A nanobody against a cupin type-2 domain protein

The target was a cupin type-2 domain-containing protein from Pseudomonadota, represented by this sequence: MRPEYGVLVCRLLEHLPKPVATGFGTSIVEVVPGGAVDLHSHHEHELWVLISGSGLFEADGQTTPVTGTMLFYIAPHQMHAIRNTDPEISLNFLSMWWD

The starting binder was a nanobody of 126 residues: EVQLLESGGGEVQPGGSLRLSCAASGFTVSRAAMSWYRQAPGKQREWVSTIRSGYPILYAESVKGRFTISRDNAKNTLYLQMSSLRAEDTAVYYCAAHLIGPNGLVIVITSNNAYWGQGTLVTVKP

Modelled complex:
């Protein structure tokens, strides 16, 4: 129950003062302490840019520590996950996706 | 050309200590996110520790309190001091680098943008 409820998403384009057709989506994602974005894939290209916190990023069986200013590119259909390993501090990142 | 060369592996009794070294060339270790990984036989490679200037040092839970990552900027060398070694620490240990861009950003492209050494074997006897 925690992994699905440990992820808060704020979709940024929905908050613009007027509609903008962009061809991409973007959000701020918060993974609470102990939370995770579970392993999954999708057809879109995606970028994750770390804002704050730390954790472990996983893609294609490779684990990368998440620390400091980092950008992750995720290719179409690439399996990916991220876990917040901090017991007290949220992991926050910007997500952008497109076809 | 970026190169990473690990050394210091060997056989050790349980409870013993080893220091691993990773000599780097083609970049400055203080300007990179430097990590140790290990791969035991039949297992996936697992992350052990990371050092990056300006950020807390990170350790995998399984090694906290026993392993210490450090670097010597003058020698451009990364270290892993291992103590209280256990049989489950037996693995090939790898040094890895993610280079930091001019704006302080580390870019991870999941297809292959870390630099890896060839590994050094640590065997902790039963």
């Amino acid at each position: 129950m925690r992994p699905e409820y440990g992820v808060l998403v704020c979709r940024l384009l929905e908050h613009l003062p007027k509609p903008v057709a962009t061809g991409f989506g973007t959000s701020i994602v918060e993974v609470v302490p102990g939370g995770a974005v579970d392993l999954h894939s999708h057809h879109e290209h995606e970028l994750w840019v770390l804002i704050s916190g730390s954790g472990l990023f996983e893609a294609d069986g490779q684990t990368t520590p998440v620390t400091g200013t980092m950008l992750f590119y995720i290719a179409p259909h690439q399996m990916h996950a991220i876990r917040n390993t901090d017991p007290e501090i949220s992991l926050n990142f910007l997500s952008m996706w497109w076809d | 050309e970026v190169q990473l060369l690990e050394s210091g592996g060997g056989e050790v009794q349980p409870g013993g200590s080893l220091r691993l070294s990773c000599a780097a060339s083609g970049f400055t270790v203080s300007r990179a996110a430097m990590s140790w990984y290990r791969q035991a036989p039949g297992k996936q490679r697992e992350w052990v520790s990371t050092i990056r200037s300006g950020y807390p040092i990170l350790y995998a839970e399984s090694v906290k309190g026993r392993f210490t990552i450090s670097r010597d900027n003058a020698k451009n060398t990364l270290y892993l001091q291992m103590s209280s070694l256990r049989a489950e620490d037996t693995a090939v240990y790898y040094c890895a680098a993610h280079l930091i861009g001019p704006n302080g950003l580390v870019i991870v492209i999941t297809s292959n943008n870390a630099y890896w050494g060839q590994g050094t074997l640590v065997t902790v006897k039963p």

Residues are numbered sequentially along each chain, not by an antibody convention. All structures and binding outcomes were computed, and none was measured.

The site comprised target strands and loops, including the T67–G68–T69 loop and the strand running from M70 to Y73. The binder's third complementarity-determining region (CDR3) paired with that strand through backbone hydrogen bonds, while CDR2 met the loop. From the binder's framework, Y37 hydrogen-bonded to the backbone of target T63, and W47 rested against target L56 and P65. Each variant was made from, and compared with, the best design so far, called the reference.

The T50M/V106Y variant was predicted to bind far more weakly than the starting reference. Binder T50 had rested on target P65, and binder V106 had lain against target M70 while pairing with the backbone of T69 and L71. The variant could not be placed reliably on the target. Both larger side chains may have crowded the interface, but their effects could not be separated.

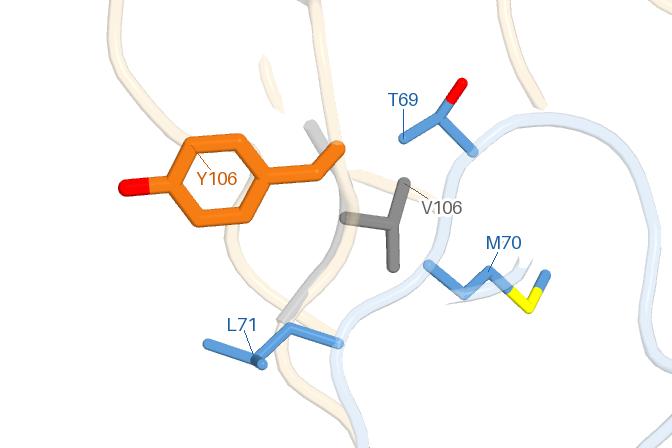
V106Y beside target T69, M70 and L71, with the old side chain gray, the new one orange and target residues blue. Here and below, any dashes link polar atoms that lie close in one sampled model; the discussion ignores those that don't recur across predictions.

The T110G/S111G variant bound more tightly in the prediction and became the reference. Binder T110 had contacted target F57 and A59 and hydrogen-bonded to Q78 and the backbone of Y73, whereas binder S111 had no consistent partner. Both glycines only grazed the target, so added packing did not explain the gain. Glycine allows backbone shapes that other residues resist, and one or both replacements may have eased the path of CDR3.

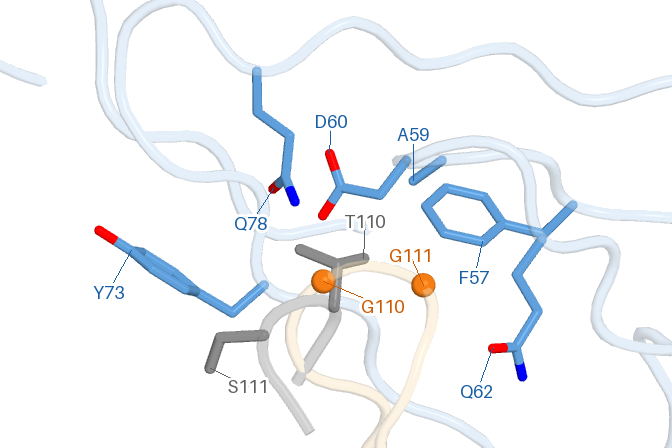
T110G/S111G with target F57, A59, D60, Q62, Y73 and Q78.

With P56L/L105V, binding was computed to be much looser, and neither replacement was kept. Binder P56 had only brushed target T67, but binder L105 had lain across target T69 and M70. No dependable model of the new complex emerged. The shorter valine may have lacked the reach of leucine, although losing proline could also have altered the shape of CDR2.

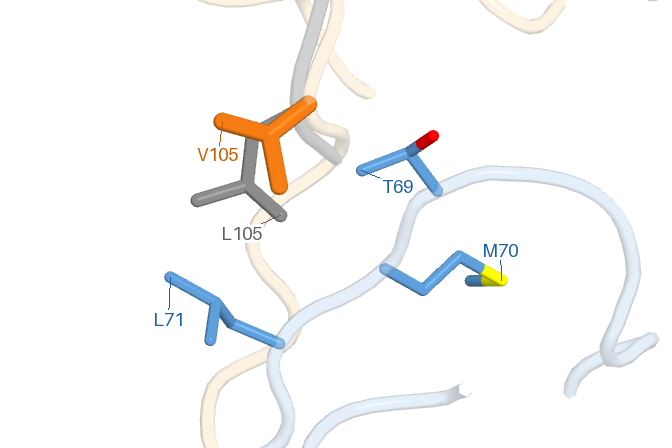
L105V beside target T69, M70 and L71.

When Y55E/I107V was introduced, predicted recognition improved, and this variant became the reference. Binder E55 sat against target G68 as the tyrosine had, and binder V107 kept the isoleucine's contact with target L71. Elsewhere, binder R52 ceased to pack against target T67. Smaller side chains apparently sufficed at both positions, but the contacts did not account for the improvement.

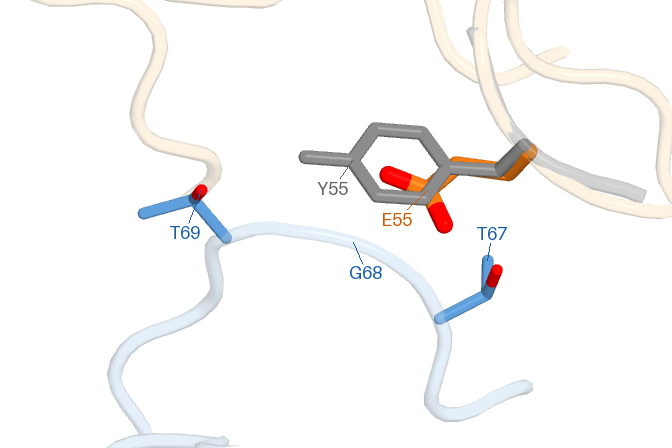
Y55E at the target loop of T67, G68 and T69.

For the binder carrying G110V/G111L, modelled association was strongly disfavored, and the glycines stayed. In the reference, the backbone of binder G110 hydrogen-bonded to that of target Y73, and the backbone of binder G111 bonded to target T64. Both bonds disappeared. V110 found no lasting contact, while L111 settled against target F57 and A59. The new hydrophobic packing seemed a poor exchange for a close backbone fit.

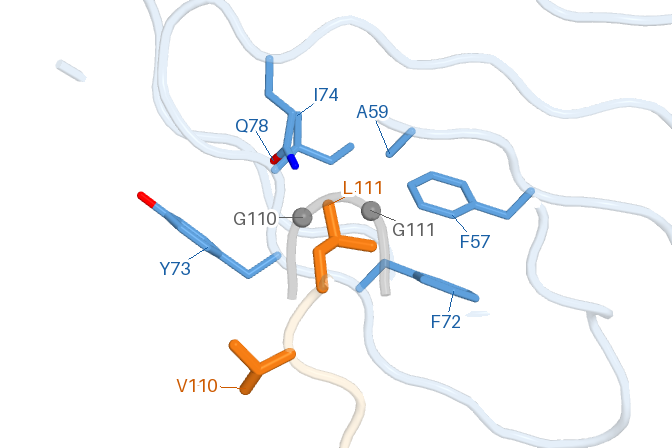
G110V/G111L near target F57, A59, F72 and Y73, with the old binder laid onto the new pose.

The R52L/G104N variant was expected to bind far more weakly and was set aside. Binder R52 had hydrogen-bonded to the backbone of target T67 and T69 and leaned on G68. Leucine, whose side chain cannot form such bonds, merely grazed T67. Binder position 104 hardly touched target T69 before or after. Losing arginine was the likelier cause, though removing a glycine might also have strained CDR3.

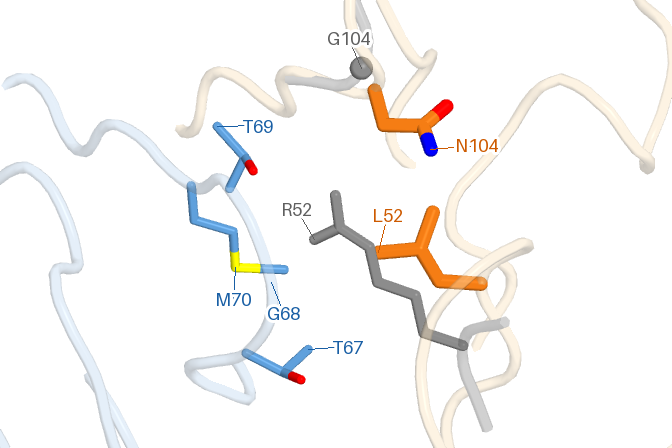
R52L/G104N with target T67, G68, T69 and M70.

The L105P/N112D variant was computed to bind less tightly than the reference, which was retained. Binder L105 had spanned target T69, M70 and L71, whereas proline reached only T69. Binder N112 had rested against target Q62, a contact that aspartate did not sustain. The interface thus thinned at both ends of the paired CDR3 segment, and either loss could have mattered.

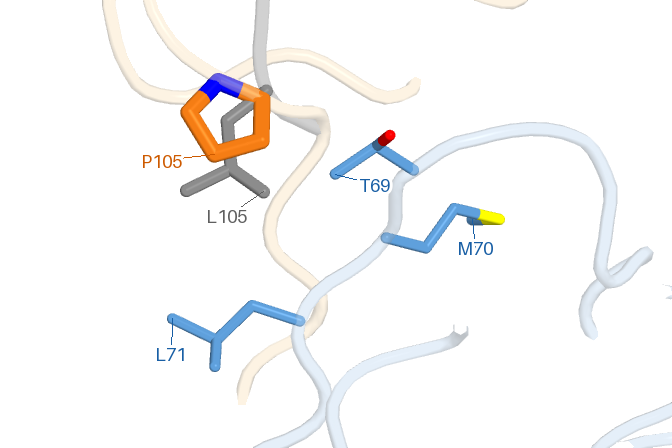
L105P beside target T69, M70 and L71.

V106R/G111V gave much looser predicted binding and was not carried forward. Binder V106 had paired with the target strand beside M70, and binder G111 had bonded through its backbone to target T64. The variant had no reliable placement from which to read new contacts. A long, charged arginine may have suited the nonpolar methionine poorly, and valine may have restricted the backbone at 111.

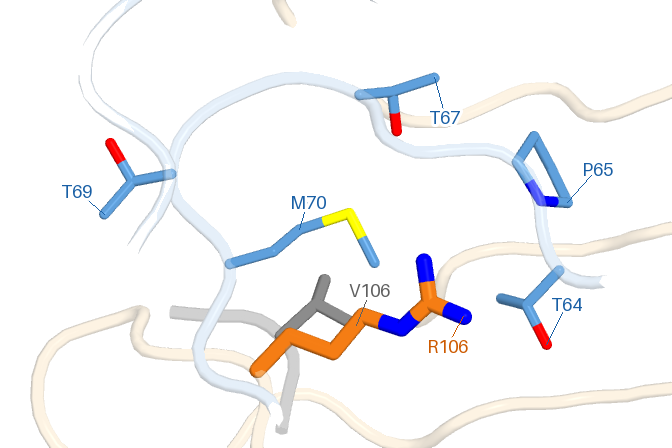
V106R among target T64, P65, T67, T69 and M70.

With H98I alone, modelled recognition deteriorated, so histidine remained. Both side chains at this CDR3 position made only glancing contact with target T64. Farther away, binder L58 lost its contact with target S54, and binder L105 its contact with target L71. Histidine may therefore have helped indirectly, by supporting the shape or seating of the binder.

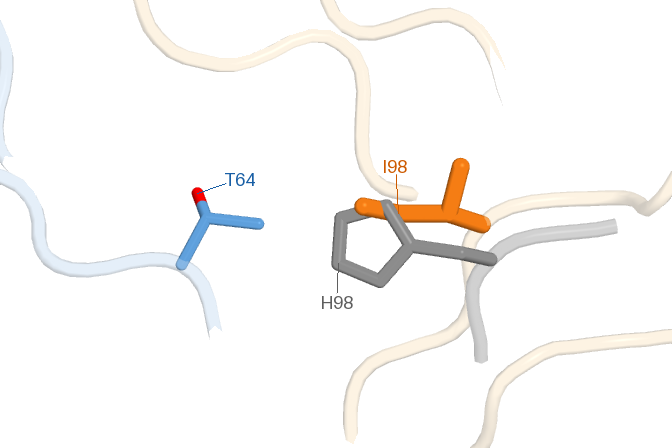
H98I near target T64.

For the G111L variant, predicted association was disfavored, and the reference stood. Leucine lay against target D60 and Q62, and binder I109 gained contact with target Y73, but the backbone hydrogen bond from position 111 to target T64 was lost. Leucine was thus costly even without valine beside it. In both variants containing it, side-chain packing apparently failed to make up for the backbone fit that glycine allowed.

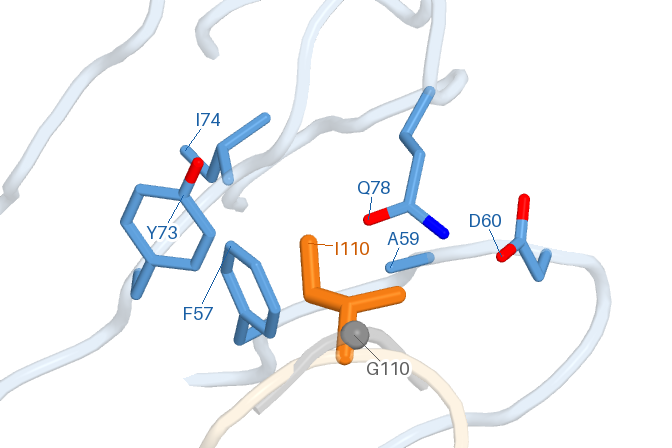
G110I near target F57, A59, D60, Y73, I74 and Q78.



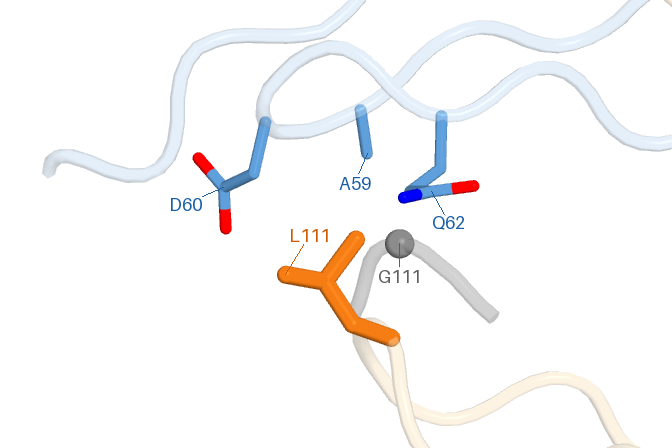
G111L beside target A59, D60 and Q62.

Just before G111L, the same reference had been given P56M/G110I, for which modelled association was strongly disfavored, and neither replacement was kept. Binder P56 had brushed target T67, and binder G110 had paired with the backbone of target Y73. No trustworthy complex was obtained. Like threonine and valine, isoleucine branches next to the backbone and may have fitted poorly at 110, but the lost proline could also have contributed.

N103Y yielded a binder predicted to grip the target more firmly, and it became the reference. Neither asparagine nor tyrosine at this CDR3 position touched the target consistently, so the contacts offered no explanation. An effect on the loop's own conformation was possible.

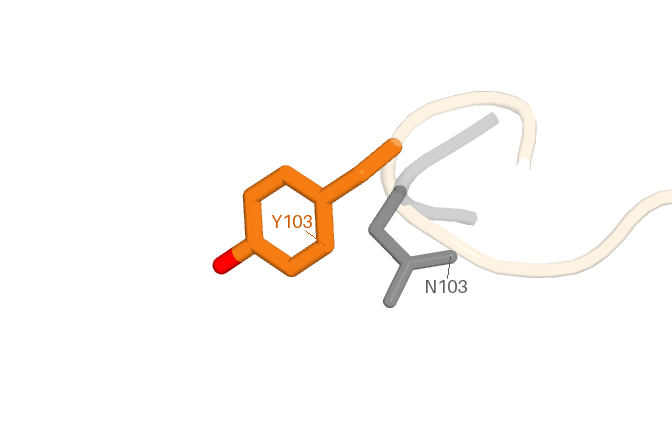
N103Y, with no target residue close enough to be drawn.

The A33M/V106I variant was computed to bind more strongly and took over as the reference. In CDR1, A33 had made no regular contact, whereas methionine reached target P65 and M70. Binder I106 preserved the backbone bonds to target T69 and L71 and the contact with M70. A flexible, nonpolar methionine plausibly filled space over this hydrophobic patch, although the slightly larger isoleucine may also have helped.

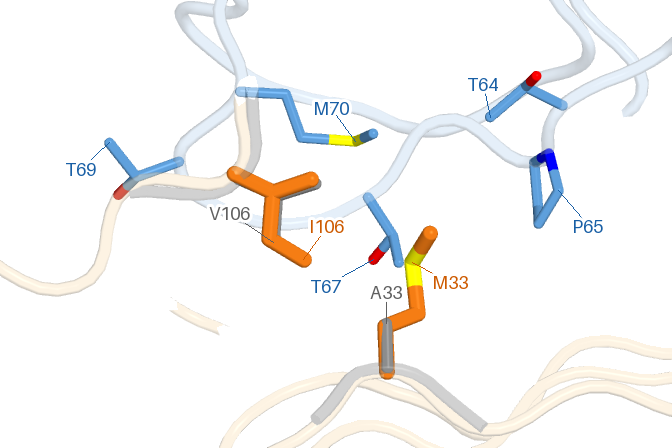
A33M/V106I with target T64, P65, T67, T69 and M70.

The L58T/V107W variant bound less tightly in the model and was dropped. Binder L58 had bridged target S54 and T67, and threonine held neither. Tryptophan at binder position 107 kept the contact with target L71 and added target L47, while binder E55 and V108 also gained contacts. These additions apparently did not offset the loss of leucine, or the bulky ring carried a cost of its own.

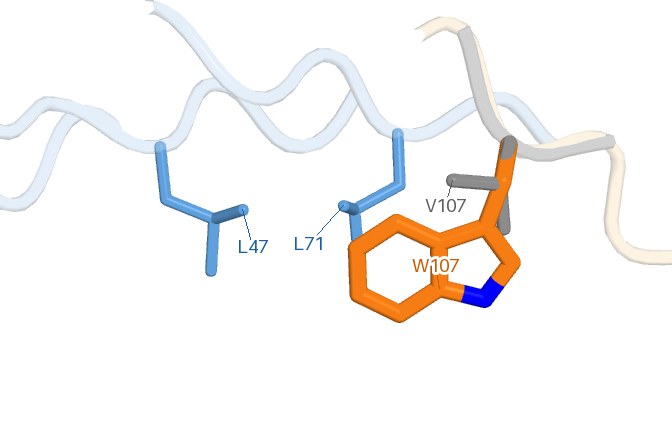
V107W beside target L47 and L71.

With L105K, binding was predicted to be far looser, and leucine was retained. Where binder L105 had covered target T69, M70 and L71, lysine only skimmed T69. Neighboring CDR3 residues gained contacts, but binder M33, R52 and L58 each lost some packing. Together with the valine and proline variants, this single replacement suggested that the position needed both reach and nonpolar character.

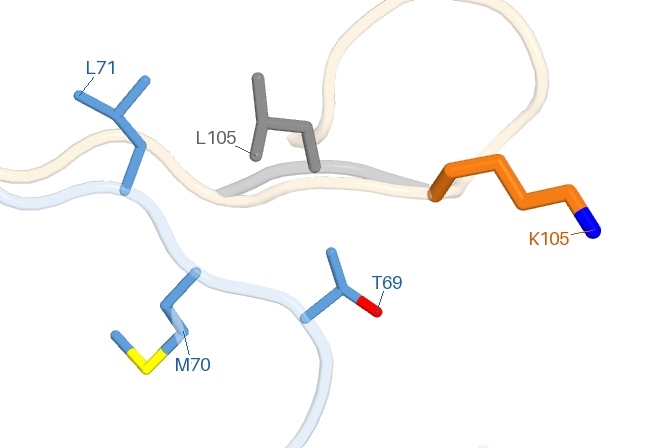
L105K beside target T69, M70 and L71.

When L58P was made, computed recognition deteriorated, leaving the reference unchanged. Proline gave up leucine's contacts with target S54 and T67. Binder W47 and E55 gained contacts, but binder I109, G111 and N112 lost interactions with target Y73, T64 and Q62, respectively. Like threonine, proline probably lacked the reach to span this surface, and the distant losses suggested a shift in seating.

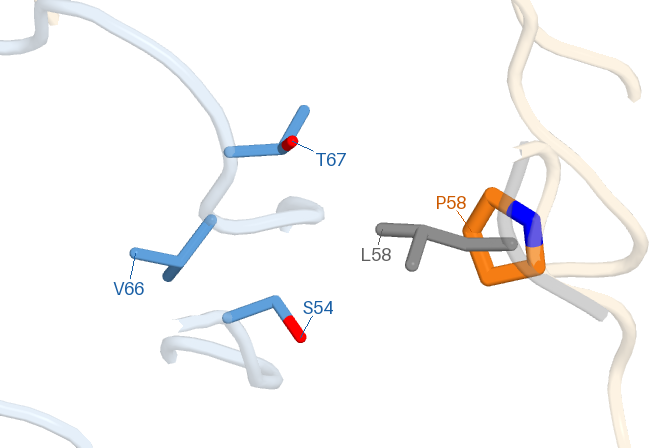
L58P near target S54, V66 and T67.

For the binder carrying R52W/E55Q, predicted association was strongly disfavored, and neither replacement was adopted. Tryptophan spread over target T67 through M70 but lacked arginine's hydrogen bonds to the backbone of T67 and T69. Binder Q55 stayed against target G68 and added a bond to its backbone. As with leucine at 52, a largely nonpolar side chain seemed no substitute for arginine, although neither variant isolated that position.

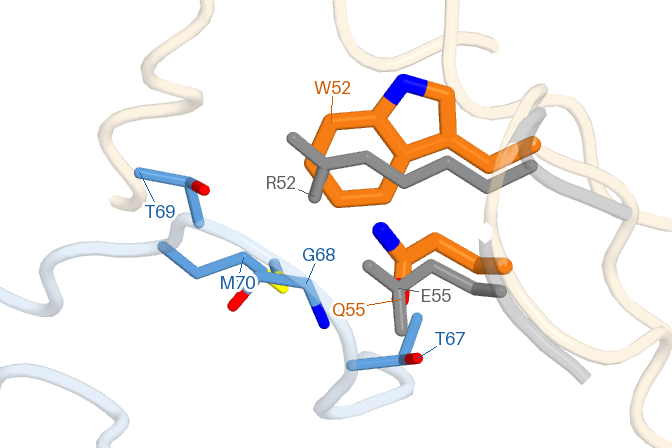
R52W/E55Q with target T67, G68, T69 and M70.

The best design overall carried A33M/Y55E/N103Y/V106I/I107V/T110G/S111G. It had a confidently modelled interface and was predicted to bind far better than the start. Its sequence was: EVQLLESGGGEVQPGGSLRLSCAASGFTVSRAMMSWYRQAPGKQREWVSTIRSGEPILYAESVKGRFTISRDNAKNTLYLQMSSLRAEDTAVYYCAAHLIGPYGLIVVIGGNNAYWGQGTLVTVKP

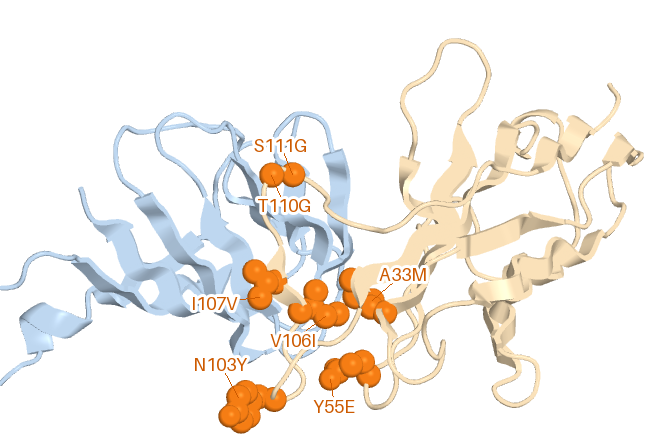
The whole final complex, with the target pale blue, the binder pale orange and side chains that differ from the start as orange spheres.

The predictions favored a binder whose CDR3 paired with the backbone of target T69, L71 and Y73 through positions 106 and 108. Around that pairing they favored moderate aliphatic side chains: leucine at 105, isoleucine or valine at 106, and valine at 107 and 108, with glycines at 110 and 111. Elsewhere on the binder, they favored arginine at 52 to bond with the target loop, leucine at 58 to span target S54 and T67, and methionine at 33, tested only with I106, over target P65 and M70. H98, Y103 and the E55/V107 pair were preferred for reasons the contacts left open, and the framework contacts of Y37 and W47 were present in both the starting and final designs.

The predictions argued against lysine at 105, proline at 58, isoleucine at 98 and leucine at 111. Paired replacements also cast doubt on a shorter side chain at 105, tyrosine or arginine at 106, branched residues at 110, and the removal of R52. Extra packing was generally disfavored when it came at the expense of backbone hydrogen bonds.